# Editing a minibinder against CsgD

The target is the transcriptional regulator CsgD from Enterobacterales.

Target sequence: MRTNKNPSEPRFLFLITKPSLQSTLLLQALKKRFYNEVTLKHCDVIDSSTIEDGDLLLFDMMSLEEQTSRQWCQDLQHCQKKFKTLLFNIPPHYHHRDIVEWPMISGIFHTETGEENLIEGIRTVSRGEKFFPKSINDYLTQQLNLSHPQWNETVDLTHREKQILSKLRQGASNIEIAHLLFISENTVKTHIYNLFKKLSVKNRTQAVFWANKYLR

Starting binder sequence: SEEYRRLYEQIREFGRQLDEEDRRDFLILARLARQDAESFAEFASIIAEFRPFFAERARRRRQ

Here is the predicted structure of the unmutated complex.
């Protein structure tokens, strides 16, 4: 029977990896630094049935093969407990979607993360905060902006605004637009600025993507 | 630069699955995303958002 002697800390910390000298040393370091029970689970034994509310699952991504990772994600997706997932040894070529789709993802650590930073990150997650690298935080922020349309989809565009947006969609530069419309480049910049405000977009990329979605 | 090179290969390979008009639109968006993004992570994120939209449009046009 597992008991949580300090309710402000996680009940169990599961180190999910392949047994090795390196993982044994990490397990020992974690046991020294945390009040909660710290247990090694073999990453190839996919079983969430022992997970309870408040548990932390620390996955060694260098030990997990792609298929095993998918099986873990599927198994955890059906787990109804309030656990938290942390991934470490993330390789340098990020697959942001694959990493952020882990159920209850709360911490992400690159291969170069030192032991002290890993321990501090685990404590941060235990307190209810997320511990993500800047690149992941940037990705999640971008996804929220794109999946929650802040863009003004119902805007009525003038003929001139449609002309400019159509040329932007075709990849025209401000100079090319100015030439085609017989106006100055500064006038084009002003029209584009006002157009972006009207559409509620931040830049050319968003304006062109807006046009791809809504202007036909 | 190796991560950019790999992503550009993926962009080109995906573009080949699109008809000429959608390929042109997608590649223009990819170029703009590269210019507007401040990091590889931001660039990759923008491409990941564009791909499902174009994939769905391509699927509908084949039907």
């Amino acid at each position: 029977m597992r008991t949580n002697k300090n309710p402000s800390e996680p009940r169990f910390l599961f180190l999910i990896t392949k047994p090795s000298l390196q993982s044994t040393l990490l397990l020992q370091a974690l046991k020294k630094r945390f009040y909660n029970e710290v247990t090694l689970k073999h990453c190839d034994v996919i079983d969430s049935s022992t997970i309870e509310d408040g548990d932390l699952l620390l996955f060694d991504m260098m030990s997990l093969e792609e298929q095993t990772s998918r099986q873990w994600c599927q198994d955890l997706q059906h787990c109804q407990k309030k656990f938290k997932t942390l991934l470490f040894n993330i390789p340098p070529h990020y697959h942001h979607r694959d990493i952020v789709e882990w159920p209850m993802i709360s911490g992400i650590f690159h291969t170069e993360t030192g032991e002290e930073n890993l321990i501090e990150g685990i404590r941060t997650v235990s307190r209810g905060e997320k511990f993500f690298p800047k690149s992941i935080n940037d990705y999640l922020t971008q996804q929220l902006n794109l999946s929650h349309p802040q863009w003004n989809e119902t805007v009525d565009l003038t003929h001139r605004e449609k002309q400019i947006l159509s040329k932007l969609r075709q990849g025209a530069s401000n100079i090319e637009i100015a030439h085609l419309l017989f106006i100055s480049e500064n006038t084009v910049k002003t029209h584009i600025y006002n157009l972006f405000k009207k559409l509620s977009v931040k830049n050319r990329t968003q304006a062109v993507f807006w046009a791809n979605k809504y202007l036909r | 630069s190796e991560e950019y090179r790999r992503l550009y290969e993926q962009i080109r390979e995906f573009g080949r699955q699109l008809d000429e008009e959608d390929r042109r639109d997608f590649l223009i968006l990819a170029r703009l995303a590269r210019q507007d993004a401040e990091s590889f992570a931001e660039f990759a994120s923008i491409i990941a958002e564009f791909r499902p939209f174009f994939a769905e449009r391509a699927r509908r046009r084949r039907q």

Every structure and outcome here is a computed prediction, untested at the bench.

1. The mutant with tyrosine in place of Leu32 and glutamine in place of Glu49 comes out far ahead of the starting binder in predicted affinity. On binder helix 2, Tyr32 keeps leucine's contacts with CsgD Arg204, Thr205 and Val208, reaches CsgD Gly171, and hydrogen-bonds to the backbone of CsgD Leu168. On helix 3, Gln49 stays against CsgD Leu146 but leaves CsgD Phe209 as the binder resettles. Tyrosine's larger ring and hydroxyl plausibly drive the gain, though the edits are not tested separately. Both enter the template, the design on which further edits are made.

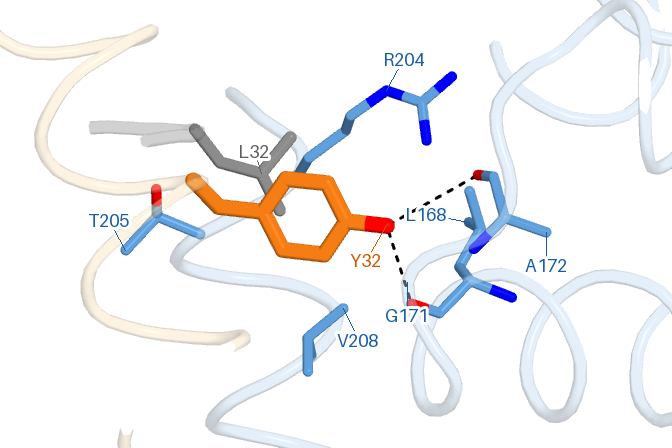
Tyrosine (new, orange) in place of Leu32 (old, gray), with CsgD residues including Leu168, Gly171 and Thr205 in blue. Each close-up shows one of several predicted models, with close polar atoms joined by dashes; the discussion ignores those that don't recur across predictions.

2. Leucine in place of Asp36 and isoleucine in place of Phe53 bring a large predicted impairment, leaving the binder without a reliable placement. In the template, Asp36 hydrogen-bonds to the backbone and side chain of CsgD Thr205, while Phe53 rests against CsgD Phe209, Asn212 and Lys213. A leucine side chain cannot make those bonds, and isoleucine lacks the broad aromatic face, so either edit could be responsible.

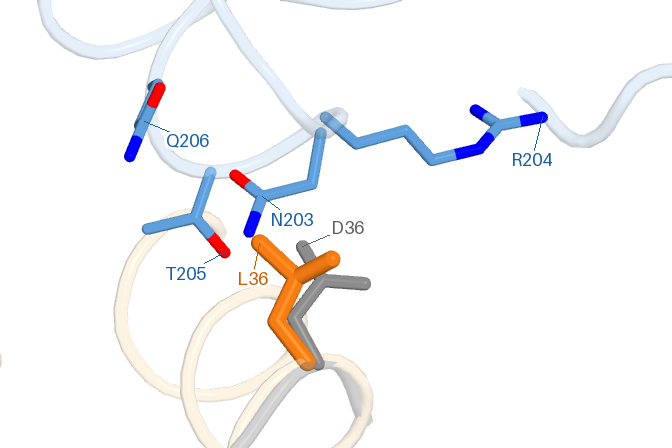
Leucine in place of Asp36, overlaid on the template's pose beside CsgD Asn203, Arg204 and Thr205.

3. Glutamine in place of Ile28, with tyrosine in place of Arg57, is predicted to weaken binding greatly. The template's Ile28 lies against CsgD Gln170 and Gly171, and its Arg57 hydrogen-bonds to CsgD Asn212. Giving up nonpolar packing or a long, flexible hydrogen-bond donor could hurt, but the modelled complex is too uncertain to show which matters.

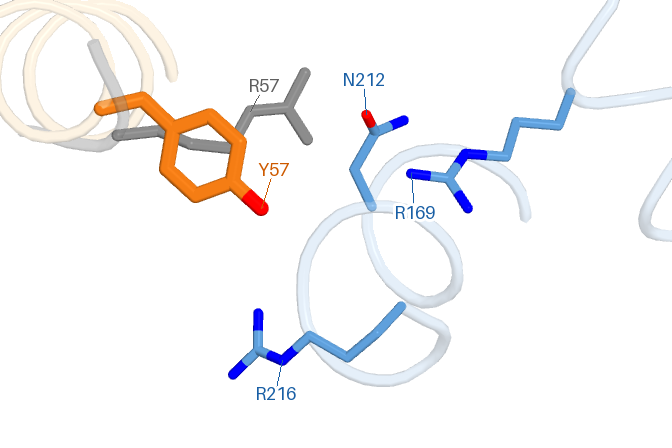
Tyrosine in place of Arg57, overlaid on the template's pose near CsgD Arg169, Asn212 and Arg216.

4. Built into the template, glutamine in place of Glu42 sharply loosens predicted binding. Glu42, on helix 3, has no lasting contact with the target, and the mutant finds no dependable docking position. The edit removes a negative charge, but the contacts do not explain the loss.

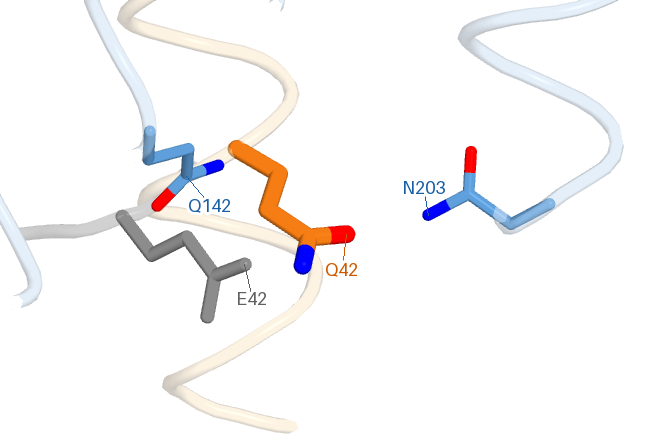
Glutamine in place of Glu42, overlaid on the template's pose with CsgD Gln142 and Asn203.

5. Between the template and the mutant with glutamine in place of Arg57, the better predicted binder is the template, by far. Arg57 sits near the similarly charged CsgD Arg169, so neutralizing it might seem helpful, yet the binder's placement becomes uncertain. Arginine's hydrogen bond to CsgD Asn212 may outweigh any repulsion, a reading that also fits mutant 3.

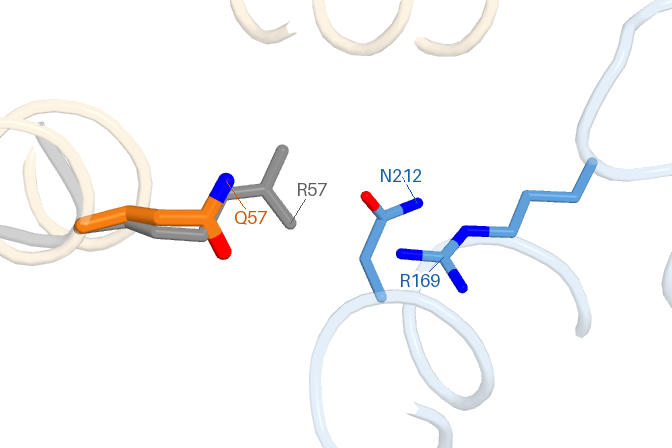
Glutamine in place of Arg57, overlaid on the template's pose near CsgD Arg169 and Asn212.

6. With valine in place of Ile28 and phenylalanine in place of Leu29, computed affinity comes out behind the template's. Val28 still touches CsgD Gln170 and Gly171, and Phe29 adds CsgD Thr205 to leucine's contacts with CsgD Val208 and Phe209. The binder shifts, however: its Phe54 and Arg57 gain contacts with CsgD Asn212, while its Ile46 and Gln49 leave CsgD Leu146. The bulkier ring may tilt helix 3 away from that nonpolar patch.

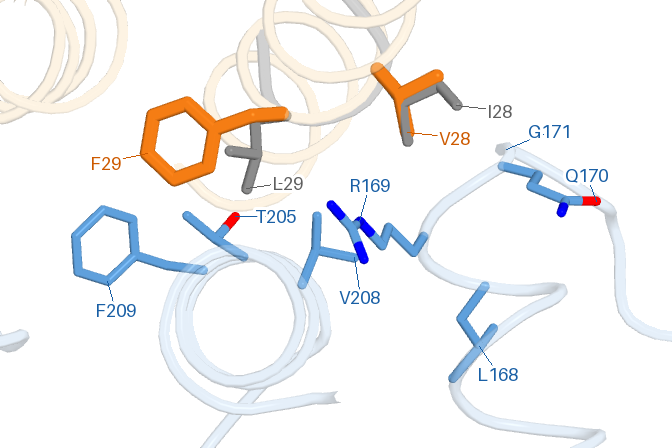
Valine in place of Ile28 and phenylalanine in place of Leu29, with the template overlaid on the new pose near CsgD Gln170, Val208 and Phe209.

7. Alanine in place of Tyr32 is a severe impairment in the prediction. The binder backbone still hydrogen-bonds to CsgD Thr205, and alanine touches that residue, but the bond to CsgD Leu168 and the packing against CsgD Gly171, Arg204 and Val208 vanish. This lone edit isolates the value of the side chain: a methyl group appears much too small for the site.

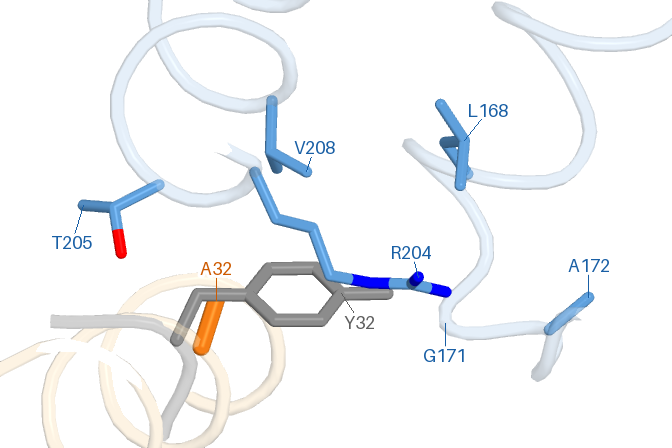
Alanine in place of Tyr32, with CsgD Leu168, Gly171, Arg204, Thr205 and Val208.

8. The expected effect of threonine in place of Glu42 and aspartate in place of Ile46 is much weaker binding, with no well-defined complex. The template's Ile46 leans on CsgD Leu146, and a carboxylate is probably a poor partner for that hydrocarbon. Replacing Glu42 already hurts in mutant 4, though, so aspartate cannot take all the blame.

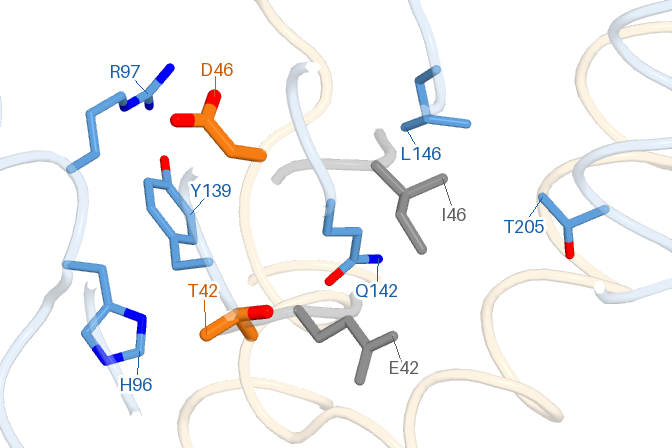
Aspartate in place of Ile46 and threonine in place of Glu42, overlaid on the template's pose near CsgD Tyr139, Gln142 and Leu146.

9. Introduced together, serine in place of Phe40, glutamine in place of Ala48, lysine in place of Gln49 and methionine in place of Phe53 greatly loosen modelled binding. No trustworthy arrangement emerges. The template's Gln49 touches CsgD Leu146, and its Phe53 covers CsgD Phe209, Asn212 and Lys213, so both patches may suffer. Phe40 and Ala48 make no consistent target contact, although removing a large nonpolar residue could disturb the binder's own fold.

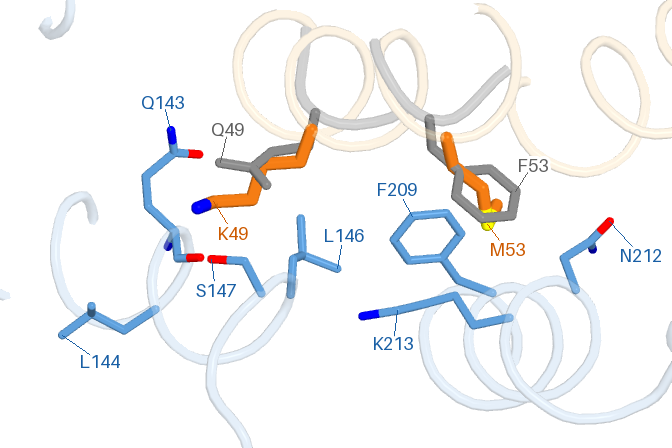
Lysine in place of Gln49 and methionine in place of Phe53, overlaid on the template's pose near CsgD Leu146, Phe209 and Lys213.

10. Of the template and the mutant with asparagine in place of Asp36, the template is predicted to bind far better. The side chains are almost the same size, yet the mutant cannot be placed with any certainty. Aspartate's charged oxygens can accept hydrogen bonds from both the backbone and the hydroxyl of CsgD Thr205, a job that a neutral amide probably does less well.

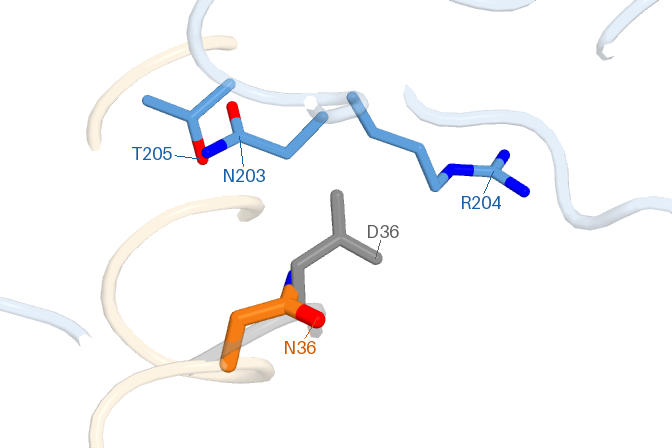
Asparagine in place of Asp36, beside CsgD Asn203, Arg204 and Thr205.

11. With serine in place of Asp25, glutamine in place of Ile28, leucine in place of Phe50 and glutamine in place of Phe53, predicted affinity falls far behind the template's. The binder moves, and polar contacts appear: Ser25 bonds to the backbone of CsgD Gln170, and binder Arg24 forms a salt bridge with CsgD Glu176. Leu50 still meets CsgD Phe209, but Gln28 keeps only CsgD Gly171, and Gln53 trades aromatic packing for a hydrogen bond to CsgD Asn212. Binder Tyr32 bonds to CsgD Arg204 instead of CsgD Leu168 and Thr205. The new contacts apparently cannot repay the lost packing and anchoring.

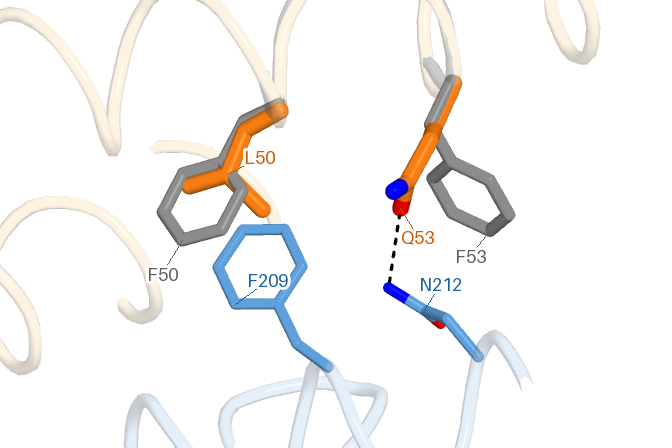
Glutamine in place of Phe53 and leucine in place of Phe50, with the template overlaid on the new pose near CsgD Phe209 and Asn212.

12. Glutamate in place of Leu27, phenylalanine in place of Tyr32, isoleucine in place of Gln49 and tyrosine in place of Phe53 add up to a major predicted impairment. The docking is unresolved, so any cause is conjecture. Phe32 lacks the hydroxyl for bonding to CsgD Leu168, Tyr53 adds one where the old ring meets CsgD Phe209, and Ile49 puts a branched side chain at the contact with CsgD Leu146. Leu27 has no persistent target contact to lose.

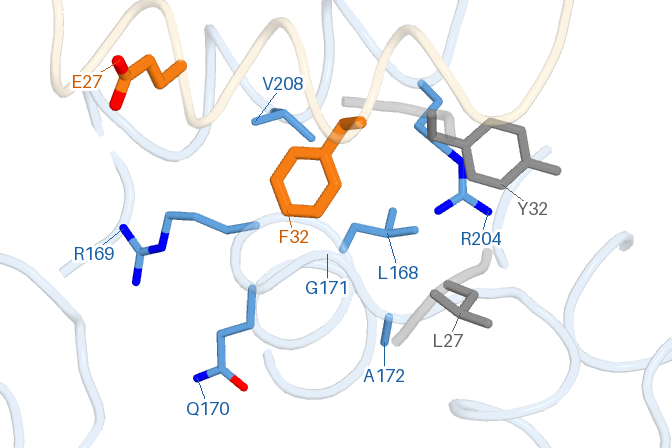
Phenylalanine in place of Tyr32 and glutamate in place of Leu27, with CsgD Leu168, Gly171, Arg204 and Val208.

13. Glutamate in place of Gln35 is predicted to strengthen binding, and this mutant becomes the template. Neither side chain at this helix 2 position holds a contact with the target. The binder repositions, bringing its Tyr32 against CsgD Leu168 and taking its Gln49 off CsgD Leu146. The benefit seems indirect, perhaps electrostatic, and the contacts leave its cause open.

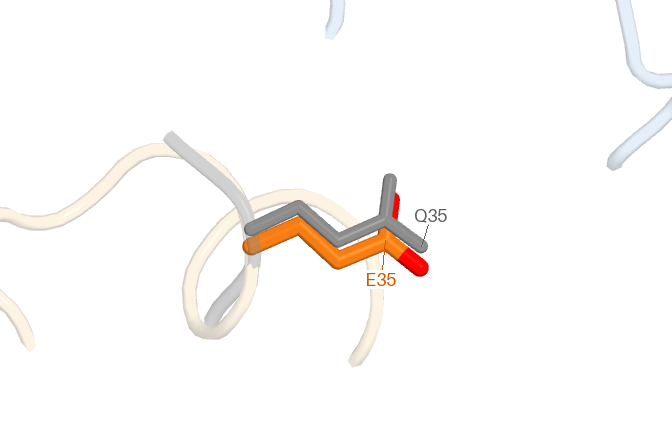
Glutamate in place of Gln35, with no CsgD residue close enough to draw.

14. Engineered into the template, serine in place of Ala37, glycine in place of Glu38, glutamine in place of Glu42 and leucine in place of Phe50 tighten predicted binding, and all are carried forward. The loop residues, previously without stable contacts, now graze the target, Ser37 at CsgD Leu144 and Gly38 at CsgD Lys130. Leu50 keeps CsgD Phe209 and exchanges CsgD Thr205 for CsgD Leu146. In the adjusted pose, binder Gln42 and Ile46 meet CsgD Leu144, while binder Gln49 regains CsgD Leu146 and hydrogen-bonds to its backbone. Helix 3 seems better seated, though no single edit can be credited. Gln42 is harmful alone in mutant 4, so its effect probably depends on its surroundings.

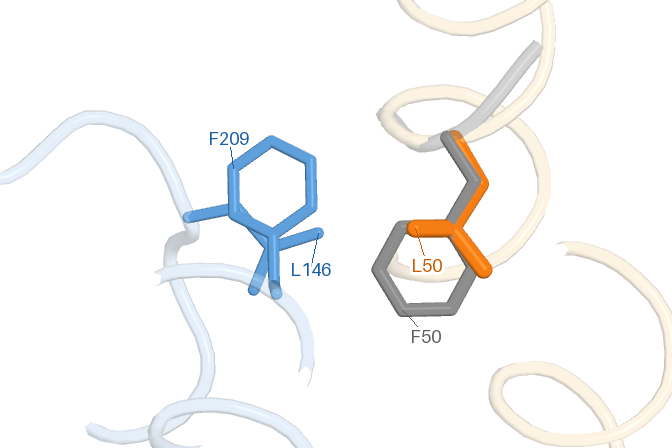
Leucine in place of Phe50, with the previous template overlaid on the new pose near CsgD Leu146 and Phe209.

15. Between the template and the mutant with arginine in place of Asp25, neither is clearly the better predicted binder, so the template stays. Asp25 only brushes CsgD Asn212. Arg25 brings positive charge near CsgD Arg169, and binder Arg57 loses its hydrogen bond to CsgD Asn212. Position 25 appears tolerant, and that bond alone seems insufficient to explain the large loss in mutant 5.

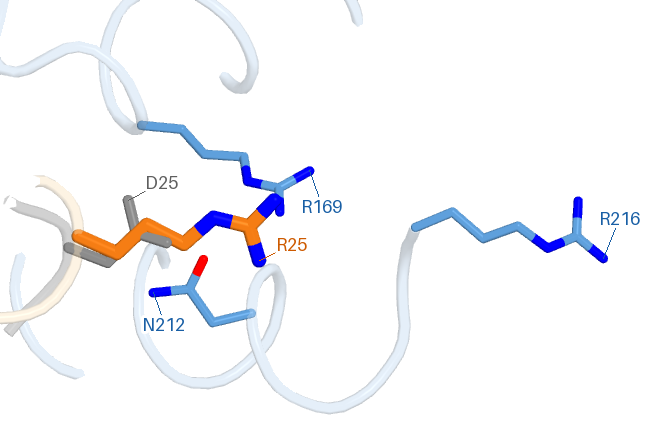
Arginine in place of Asp25, near CsgD Arg169, Asn212 and Arg216.

16. With alanine in place of Leu29, alanine in place of Gln49, leucine in place of Phe53 and tryptophan in place of Arg61, computed affinity trails the template's by a wide margin. No convincing complex forms. The template's Leu29 fits against CsgD Thr205, Val208 and Phe209, its Gln49 holds CsgD Leu146, and its Phe53 spans CsgD Phe209, Asn212 and Lys213. Shrinking them all likely removes too much contact surface, while the tryptophan lands at a position with no regular target partner.

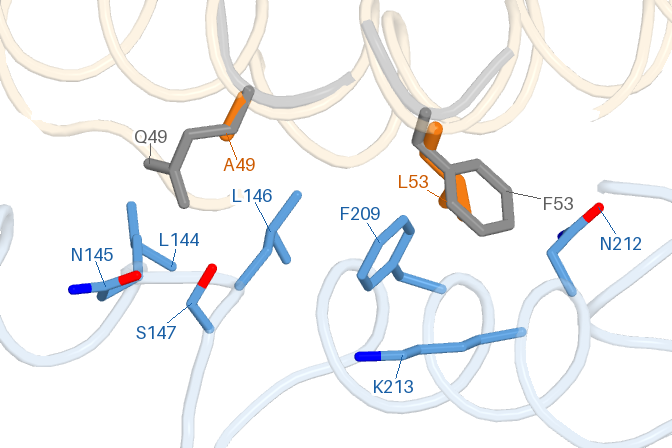
Leucine in place of Phe53 and alanine in place of Gln49, overlaid on the template's pose near CsgD Leu146, Phe209 and Asn212.

17. Glutamine in place of Asp36 and asparagine in place of Gln42 give a large expected impairment. Gln36 retains the hydrogen bonds to CsgD Thr205 and the contact with CsgD Asn203, and also touches CsgD Arg204. Asn42 swaps packing against CsgD Leu144 for a hydrogen bond to CsgD Thr141. The contacts hardly account for so large a drop. Aspartate's charge may matter, as mutant 10 suggests, but the edit at position 42 could contribute.

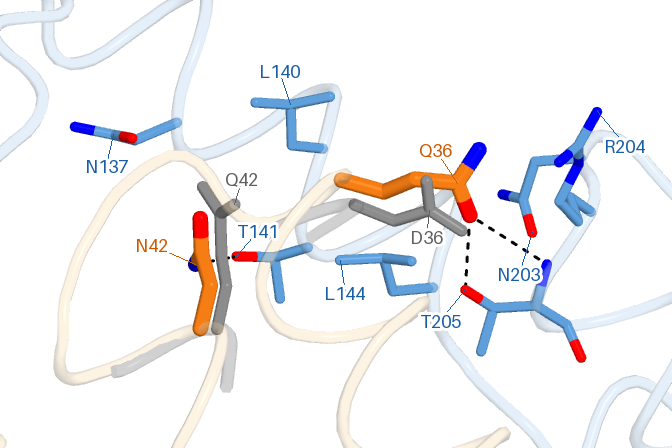
Glutamine in place of Asp36 and asparagine in place of Gln42, with CsgD Thr141, Leu144, Asn203 and Thr205.

The best design overall is mutant 14, which accumulates Tyr32, Glu35, Ser37, Gly38, Gln42, Gln49 and Leu50. It is predicted to bind far better than the starting binder, and its interface is modelled with confidence.

Final binder sequence: SEEYRRLYEQIREFGRQLDEEDRRDFLILARYAREDSGSFAQFASIIAQLRPFFAERARRRRQ

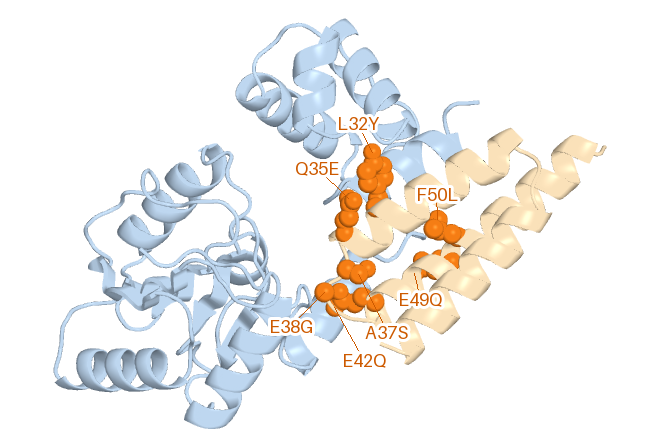
The whole final complex, with CsgD pale blue, the binder pale orange and side chains that differ from the start as orange spheres.

On binder helix 2, the predictions favor tyrosine at position 32, with its ring against CsgD Gly171, Arg204, Thr205 and Val208 and its hydroxyl reaching the backbone of CsgD Leu168. They also favor aspartate at 36, bonded to CsgD Thr205. Single edits support both choices. Aliphatic side chains at 28 and 29 complete the packing, and glutamate at 35 helps without a direct contact.

On helix 3, the predictions favor phenylalanine at 53 and leucine at 50 against CsgD Phe209, isoleucine at 46 against CsgD Leu144 and Leu146, and glutamines at 42 and 49 along that same target loop, accompanied by small binder loop residues at 37 and 38. These preferences come from combined edits and are less certain individually. Arginine is preferred at 57, near CsgD Asn212, despite the neighboring positive charge.

The predictions argue against trimming binder Tyr32, neutralizing Asp36 or replacing Arg57. More tentatively, they disfavor replacing Phe53, enlarging Leu29, putting a charge at 46, or giving up nonpolar packing for extra hydrogen bonds.